The target is a bacterial YdhG-like domain-containing protein.

Target sequence: MQTIEDYIYGFEGDQQEVLLYFHDVLTSFPAVTPKIRYKIPFYYQNTWVCYLNPVKPDKIAICFLRGYEMSNEQGLLESKGRKQVLSAEFASVDEIPKKLMNEIINEALFLDETVPYKPKRNNEY

Starting antibody Fv, numbered sequentially along each chain: VH: QVQLVESGGGVVKPGGSLRVSCVVSGFTRSFPRMHWVRQAPGKGLEWVSSILRFPDITNYAESVKGRFTISRDNAKNSLYLQMNSLRAEDTAVYYCAREYTGSTNPQALGPWGQGTLVTVSS VL: QAVVTQPPSVSGAPGQRVIISCTGSGSNFLAKIDVHWYQQLPGTAPKLLIYGNNKRPSGVPDRFSGSKSGTSASLAITGLQAEDEADYYCQSADFNGNLVFGGGTKLTVL

A model of the two together, with the target as the first chain:
């Protein structure tokens, strides 16, 4: 079974550094559990909160599974045509607006802790 | 084998300053999240501070906030604790400890160094 | 304020089973926040004994086991041996990731 470390150290340079940055930040919350799912890192608290996805050739995206339920007041998250997921992508740790990203991560965890997830049914408006 | 070696302990007067260091050696993929934990003579373990791999993210115990500064040099695999405005109750063996890489939740600590003694005495 | 509490001492005879409890007060012992255990032999640094409530690092004998239920965690030592005489610490964290140690339990082998 591939560990999160094995996954991250399969990358080099700035992509590896961005993966390490978000992994360290997310796992600094003791209730957050990382796990490889669909061959990429997912982060769980009460439900699945976010995942890290490589974006070729040189970026990593952090993707929030309940992104449309988040404020996006920082203007950093994009849908890219998806229905629920919002993401931000970075080519290096220096590009990460760390204070604003910490606000986004805290909001995602607070949403997960306080608002039950109710996925839309096929016939719901 | 991963080893952690603390240094820089000694005797200092109240109100003084001291910097302790920890060098990590042996096989390691990265210089991961690091912690300082102290133990006063005859007492239990007390967590002091943590620093992520990216050194602008730090946590401190309330008893040391504003007086102690944790830092790291990733190129040298070194961890530091700058201790200012030292008090008698800061007398302790200071251990560095690494996040345990065998855990899916890295709040566990291991390995640990052997510690360095800081004595705050008139 | 997060606090974890251990008995100050326990004892047992060689070959027996002992249990060391770790009880949280406040919010730091939510079902999602793990407990870890350390052994500290006299004059030495602590050593990770149990992580993630019940997992053993490589090299720790299976006679050491951990469990957690609600706000209470336990370290069990079976087949007690003289070299098990040590101080044992439980450790958890608050929601901000600040680590919290119990006061330690001195195990005496009779």
């Amino acid at each position: 079974m591939q560990t999160i470390e094995d996954y991250i150290y399969g990358f080099e340079g700035d992509q590896q550094e961005v993966l390490l940055y978000f992994h360290d930040v997310l796992t600094s919350f003791p209730a957050v559990t990382p796990k490889i799912r669909y061959k990429i890192p997912f982060y769980y608290q009460n439900t699945w909160v976010c995942y890290l996805n490589p974006v070729k050739p040189d970026k990593i995206a952090i993707c929030f599974l309940r992104g449309y339920e988040m404020s996006n007041e920082q203007g950093l998250l994009e849908s890219k045509g998806r229905k629920q997921v919002l993401s931000a992508e970075f080519a290096s740790v220096d590009e990460i607006p760390k204070k604003l990203m910490n606000e986004i991560i805290n909001e995602a965890l607070f949403l997960d802790e306080t608002v039950p997830y109710k996925p839309k049914r096929n016939n719901e408006y | 084998q991963v080893q952690l070696v603390e240094s820089g302990g000694g005797v200092v007067k109240p109100g003084g300053s001291l910097r302790v260091s920890c060098v990590v050696s042996g096989f390691t993929r990265s210089f991961p999240r690091m912690h300082w934990v102290r133990q006063a003579p005859g007492k239990g373990l007390e967590w002091v501070s943590s620093i992520l791999r990216f050194p602008d993210i730090t946590n401190y115990a309330e008893s040391v906030k504003g007086r102690f500064t944790i830092s790291r040099d990733n190129a040298k695999n070194s961890l530091y604790l700058q201790m200012n405005s030292l008090r008698a109750e800061d007398t302790a063996v200071y251990y560095c400890a690494r996040e345990y890489t065998g855990s899916t939740n890295p709040q566990a600590l291991g390995p640990w160094g052997q510690g360095t003694l800081v004595t705050v005495s008139s | 304020q997060a606090v974890v509490t251990q008995p100050p001492s326990v004892s047992g005879a060689p070959g027996q089973r002992v249990i060391i409890s770790c009880t949280g007060s406040g919010s730091n012992f939510l079902a999602k926040i793990d407990v870890h255990w350390y052994q500290q032999l006299p004059g030495t640094a602590p050593k990770l004994l149990i992580y993630g409530n019940n997992k053993r690092p490589s090299g720790v004998p299976d006679r050491f086991s951990g469990s957690k239920s609600g706000t209470s965690a336990s370290l069990a030592i079976t087949g007690l041996q003289a070299e098990d005489e040590a101080d044992y610490y439980c450790q958890s964290a608050d929601f901000n990731g600040n680590l919290v140690f119990g006061g330690g339990t001195k195990l005496t082998v009779l």

Nothing here is measured: all structures and binding effects are computational predictions.

Suppose the binder carries VL G97L. Is it predicted to become a poorer binder? Yes, a much poorer one. The CDR-L3 glycine only grazes target S28 and P30, while leucine rests against both and against F29. However, VH L52 loses target V25 and VH I57 loses target Y21, so the added bulk may push the binder out of position. The starting design remains the incumbent.

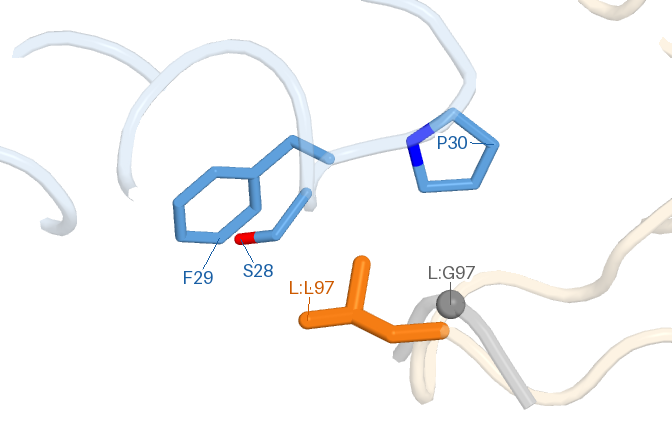
VL G97L beside target S28, F29 and P30, with the old side chain gray, the new one orange and target residues blue. Dashes in these pictures mark polar contacts in a single prediction; some don't hold up in repeat predictions, and the text doesn't count them.

If VH F54K/T104F is made, does binding suffer? Yes, predicted binding suffers badly, and both swaps are dropped. In CDR-H2, F54 nestles among target E17, L20, Y21 and V93, whereas lysine only brushes Y21. The new CDR-H3 phenylalanine reaches target I4. Putting a charge on the largely hydrophobic patch under VH F54 is a plausible cause, though this candidate cannot separate the swaps.

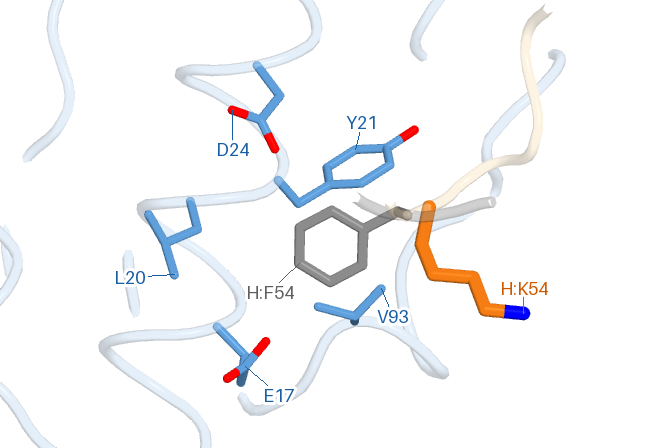
VH F54K with target E17, L20, Y21, D24 and V93.

If you try VH L52G/T101E, what outcome do you anticipate? A predicted improvement, making this the incumbent. Glycine gives up leucine's packing against target D24 and V25, and the glutamate has no lasting target contact. Yet target D24 gains a salt bridge with VH R33, a backbone hydrogen bond from VH F54 and packing from VH I57. Removing leucine may let CDR-H2 settle closer, but neither swap can be credited alone.

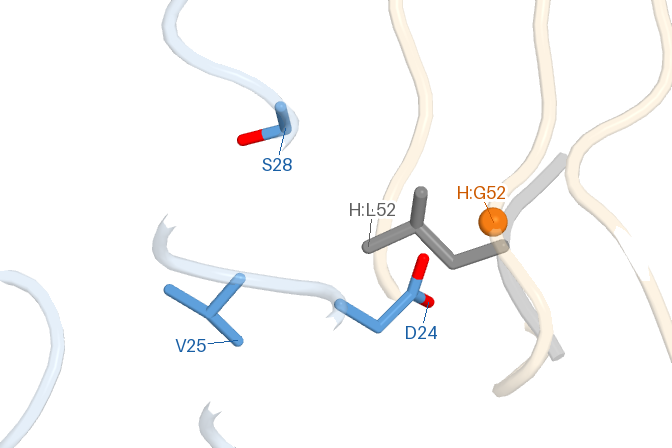
VH L52G with target D24, V25 and S28.

Give me a call on VH F54I: keep, cut, or indifferent? Cut; modelled binding worsens. Isoleucine holds on to target Y21 and the backbone hydrogen bond to D24, but lets go of E17, L20 and V93. Being hydrophobic seems insufficient without the ring's breadth.

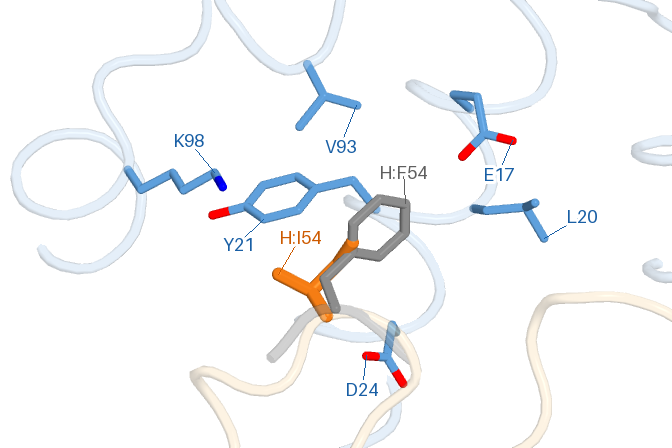
VH F54I with target E17, L20, Y21, D24, V93 and K98.

Suppose VH G102E is present. Does that make a poorer binder? No, the prediction is a better one, and the swap joins the incumbent. Neither residue touches the target consistently. Nearby in CDR-H3, though, N105 gains hydrogen bonds to the target backbone at T27 and F29, and VH Q107 gains one at target S28. The benefit may come indirectly, through the loop's shape.

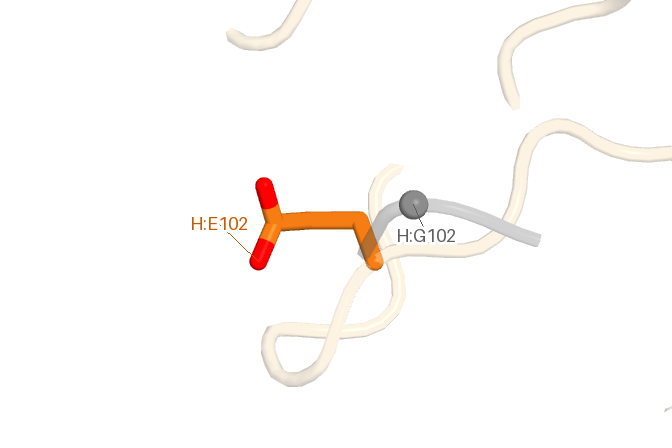
VH G102E, with no target residue near enough to draw.

If VL K32R is made, does binding suffer? No, it is predicted to hold about steady. The incumbent's CDR-L1 lysine skims target N46, while arginine forms a salt bridge with target E113. Lysine makes that same bridge in the starting design, so arginine may offer little that is new. The incumbent keeps its lysine.

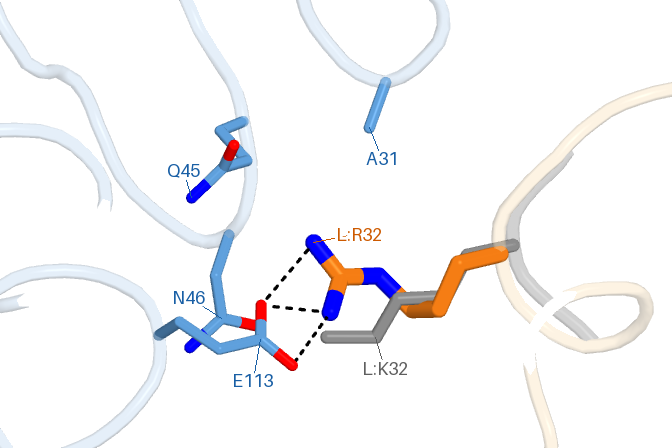
VL K32R with target A31, Q45, N46 and E113.

What do you anticipate from VH F31I? An improvement in computed binding, so the swap is carried forward. The CDR-H1 phenylalanine lies against target E5, Y9, L20 and H23, and isoleucine keeps none of this. In exchange, VH S30 hydrogen-bonds to target Y9, and VH R53 packs against target D24, taking over its salt bridge from VH R33. Perhaps the ring's contacts come at the expense of its neighbours' fit.

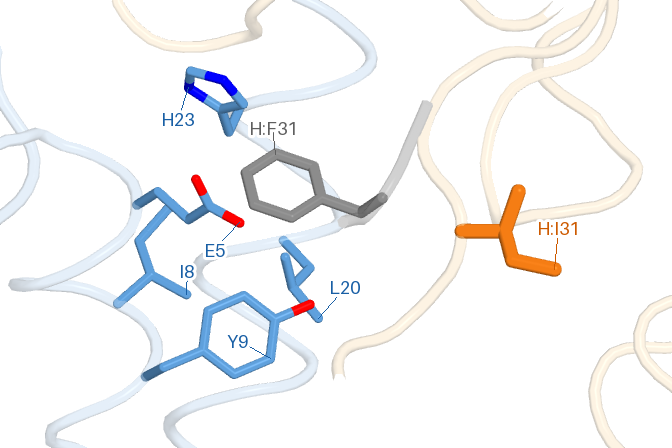
VH F31I with target E5, I8, Y9, L20 and H23.

Your call on VH N105D: keep, cut, or indifferent? Cut; predicted binding weakens. Asparagine hydrogen-bonds to the backbone of target T27, F29 and V32 and leans on T27 and P34. Aspartate makes no stable contact. It is similar in size but lacks the amide's hydrogen-bond donor, which probably matters opposite backbone carbonyls. VH D56 also loses target Y21 and K98.

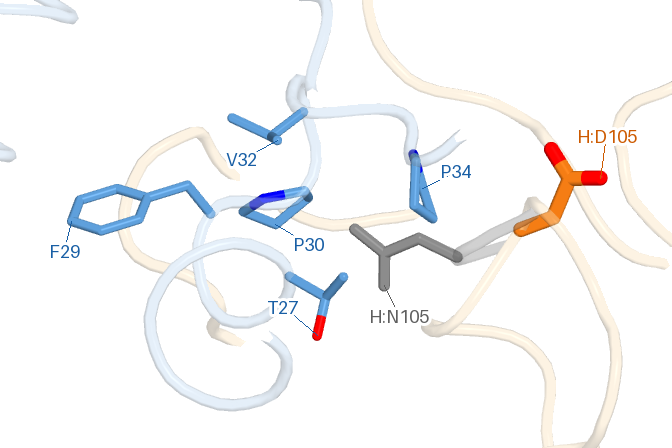
VH N105D with target T27, F29, P30, V32 and P34.

Suppose the binder has VH F54Q. Is it a poorer binder? Yes, far poorer by prediction, and the incumbent stands. Of the target residues under the ring, glutamine retains only Y21, and nearby VH D56 loses its own hold on that tyrosine. A polar amide appears ill suited to covering target L20 and V93.

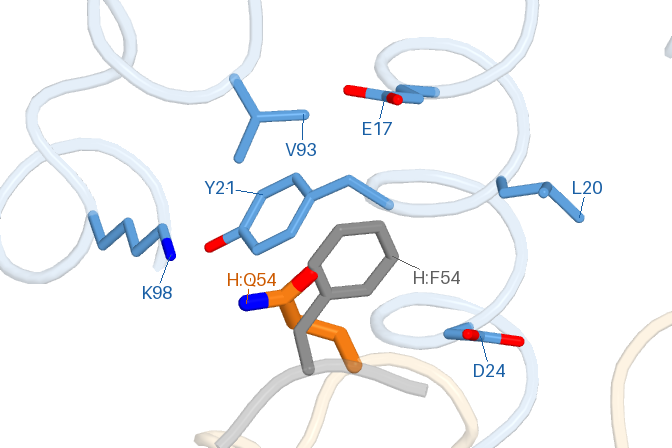
VH F54Q with target E17, L20, Y21, D24, V93 and K98.

If VH R33T is made, does binding suffer? Yes, modelled binding falls sharply, so arginine stays. From CDR-H1 it hydrogen-bonds to target T27 and the backbone of D24, and lies along S28. Threonine keeps none of these contacts, presumably because it is too short. CDR-H2 contacts with target E17, Y21 and D24 slip as well.

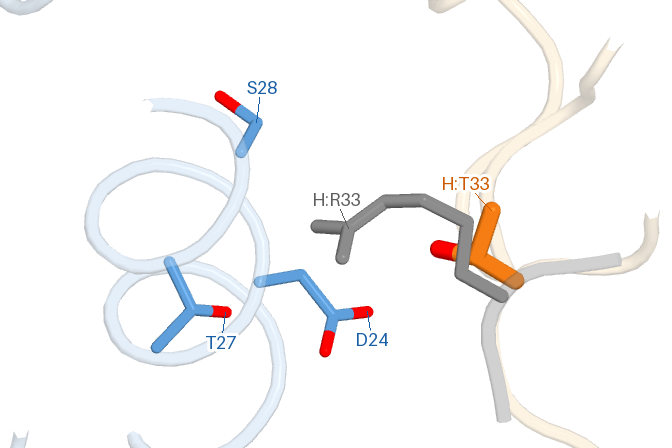
VH R33T with target D24, T27 and S28.

If you try VH S103G, what do you expect? A predicted decline, so the swap is discarded. Serine makes only glancing contact with target T3, E5 and P34, and glycine with P34 alone. The contacts do not really explain the result, although glycine may leave CDR-H3 too flexible.

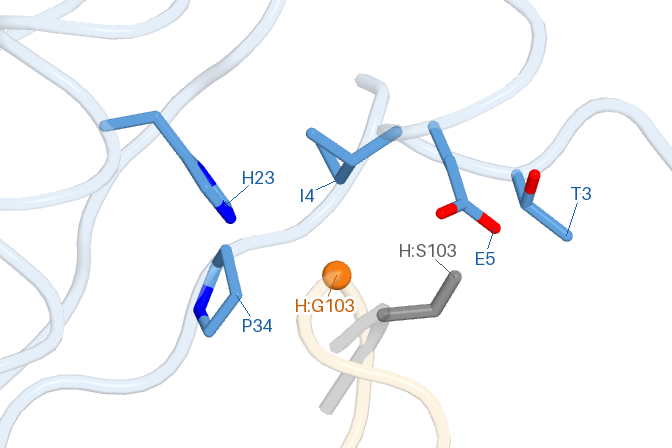
VH S103G with target T3, I4, E5, H23 and P34.

Keep, cut, or indifferent on VH R29L? Cut; computed binding is far worse. This CDR-H1 arginine forms salt bridges with target E5 and D6 and packs against E5 and Y9. Leucine cannot pair with those acids and finds no lasting contact, which likely accounts for much of the drop. The bridge from VH R53 to target D24 also disappears.

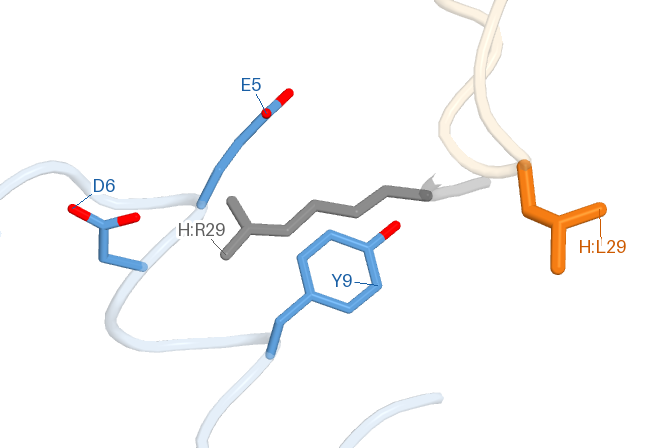
VH R29L with target E5, D6 and Y9.

Suppose the swap is VH R29N instead. Does the binder become poorer? Yes, it is predicted to, and the incumbent is unchanged. Asparagine forfeits the salt bridges but hydrogen-bonds to target E5 and still rests on Y9. That partial hold may be why it costs less than leucine.

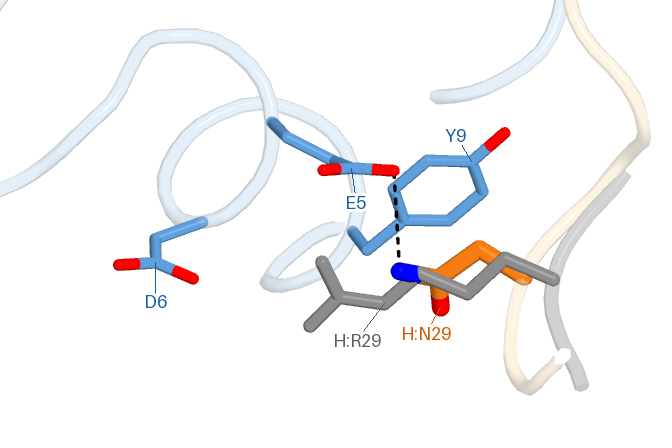
VH R29N with target E5, D6 and Y9.

If VH Q107H is made, does binding suffer? Yes, predicted binding suffers, so glutamine stays. It hydrogen-bonds to the backbone of target T27 and S28 while touching P30. Histidine preserves the T27 bond and the P30 contact but merely packs against S28, and VH D56 and I57 lose their packing with target Y21. The rigid ring may follow this backbone less well than a flexible amide side chain.

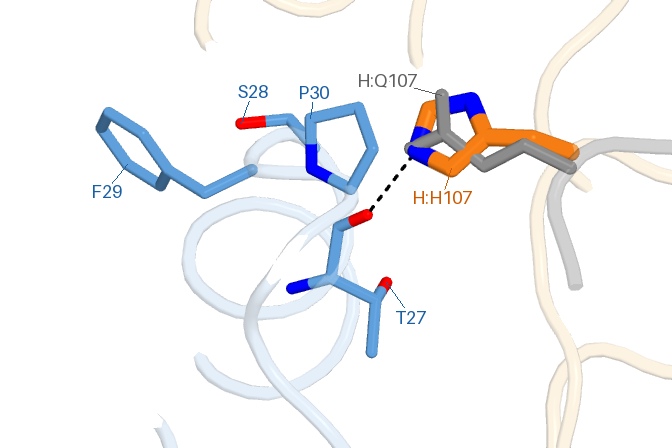
VH Q107H with target T27, S28, F29 and P30.

The best design overall carries VH F31I/L52G/T101E/G102E. It is predicted to bind far better than the start, and its interface is modelled with confidence.

Final design: VH: QVQLVESGGGVVKPGGSLRVSCVVSGFTRSIPRMHWVRQAPGKGLEWVSSIGRFPDITNYAESVKGRFTISRDNAKNSLYLQMNSLRAEDTAVYYCAREYEESTNPQALGPWGQGTLVTVSS VL: QAVVTQPPSVSGAPGQRVIISCTGSGSNFLAKIDVHWYQQLPGTAPKLLIYGNNKRPSGVPDRFSGSKSGTSASLAITGLQAEDEADYYCQSADFNGNLVFGGGTKLTVL

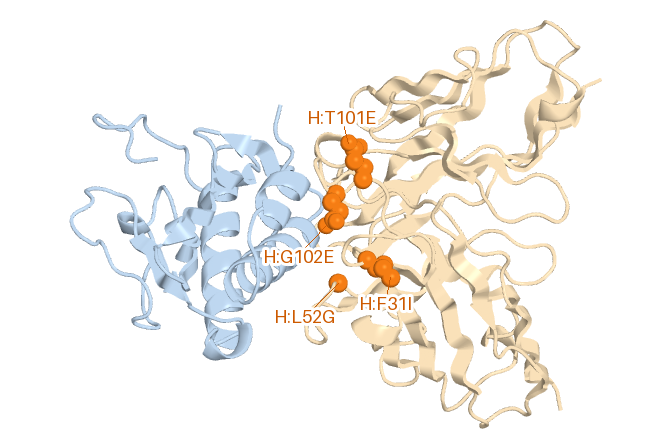
The final complex, with the target pale blue, the binder pale orange and side chains that differ from the start as orange spheres.

So what does this target want? The predictions favor a broad aromatic ring at VH 54, covering target E17, L20, Y21 and V93. They favor arginine at VH 29, facing the target's acidic E5 and D6, and at VH 33, reaching target D24 and T27. At VH 105 and 107 they prefer neutral amides that bond to the target backbone between T27 and V32. VH R53 and D56 add modelled salt bridges to target D24 and K98, though no candidate varies them, and lysine and arginine serve about equally at VL 32.

The predictions argue against leucine's bulk at VL 97, glycine at VH 103, an acid at VH 105, histidine at VH 107, and giving up the ring at VH 54 or the arginines at VH 29 and 33. They favor isoleucine over phenylalanine at VH 31, glutamate at VH 102, and glycine at VH 52 together with glutamate at VH 101. None of these grips the target itself, and VH E102 even ends up near the like charges of target E5 and D24. Their value seems to lie in helping neighbouring residues make better contacts.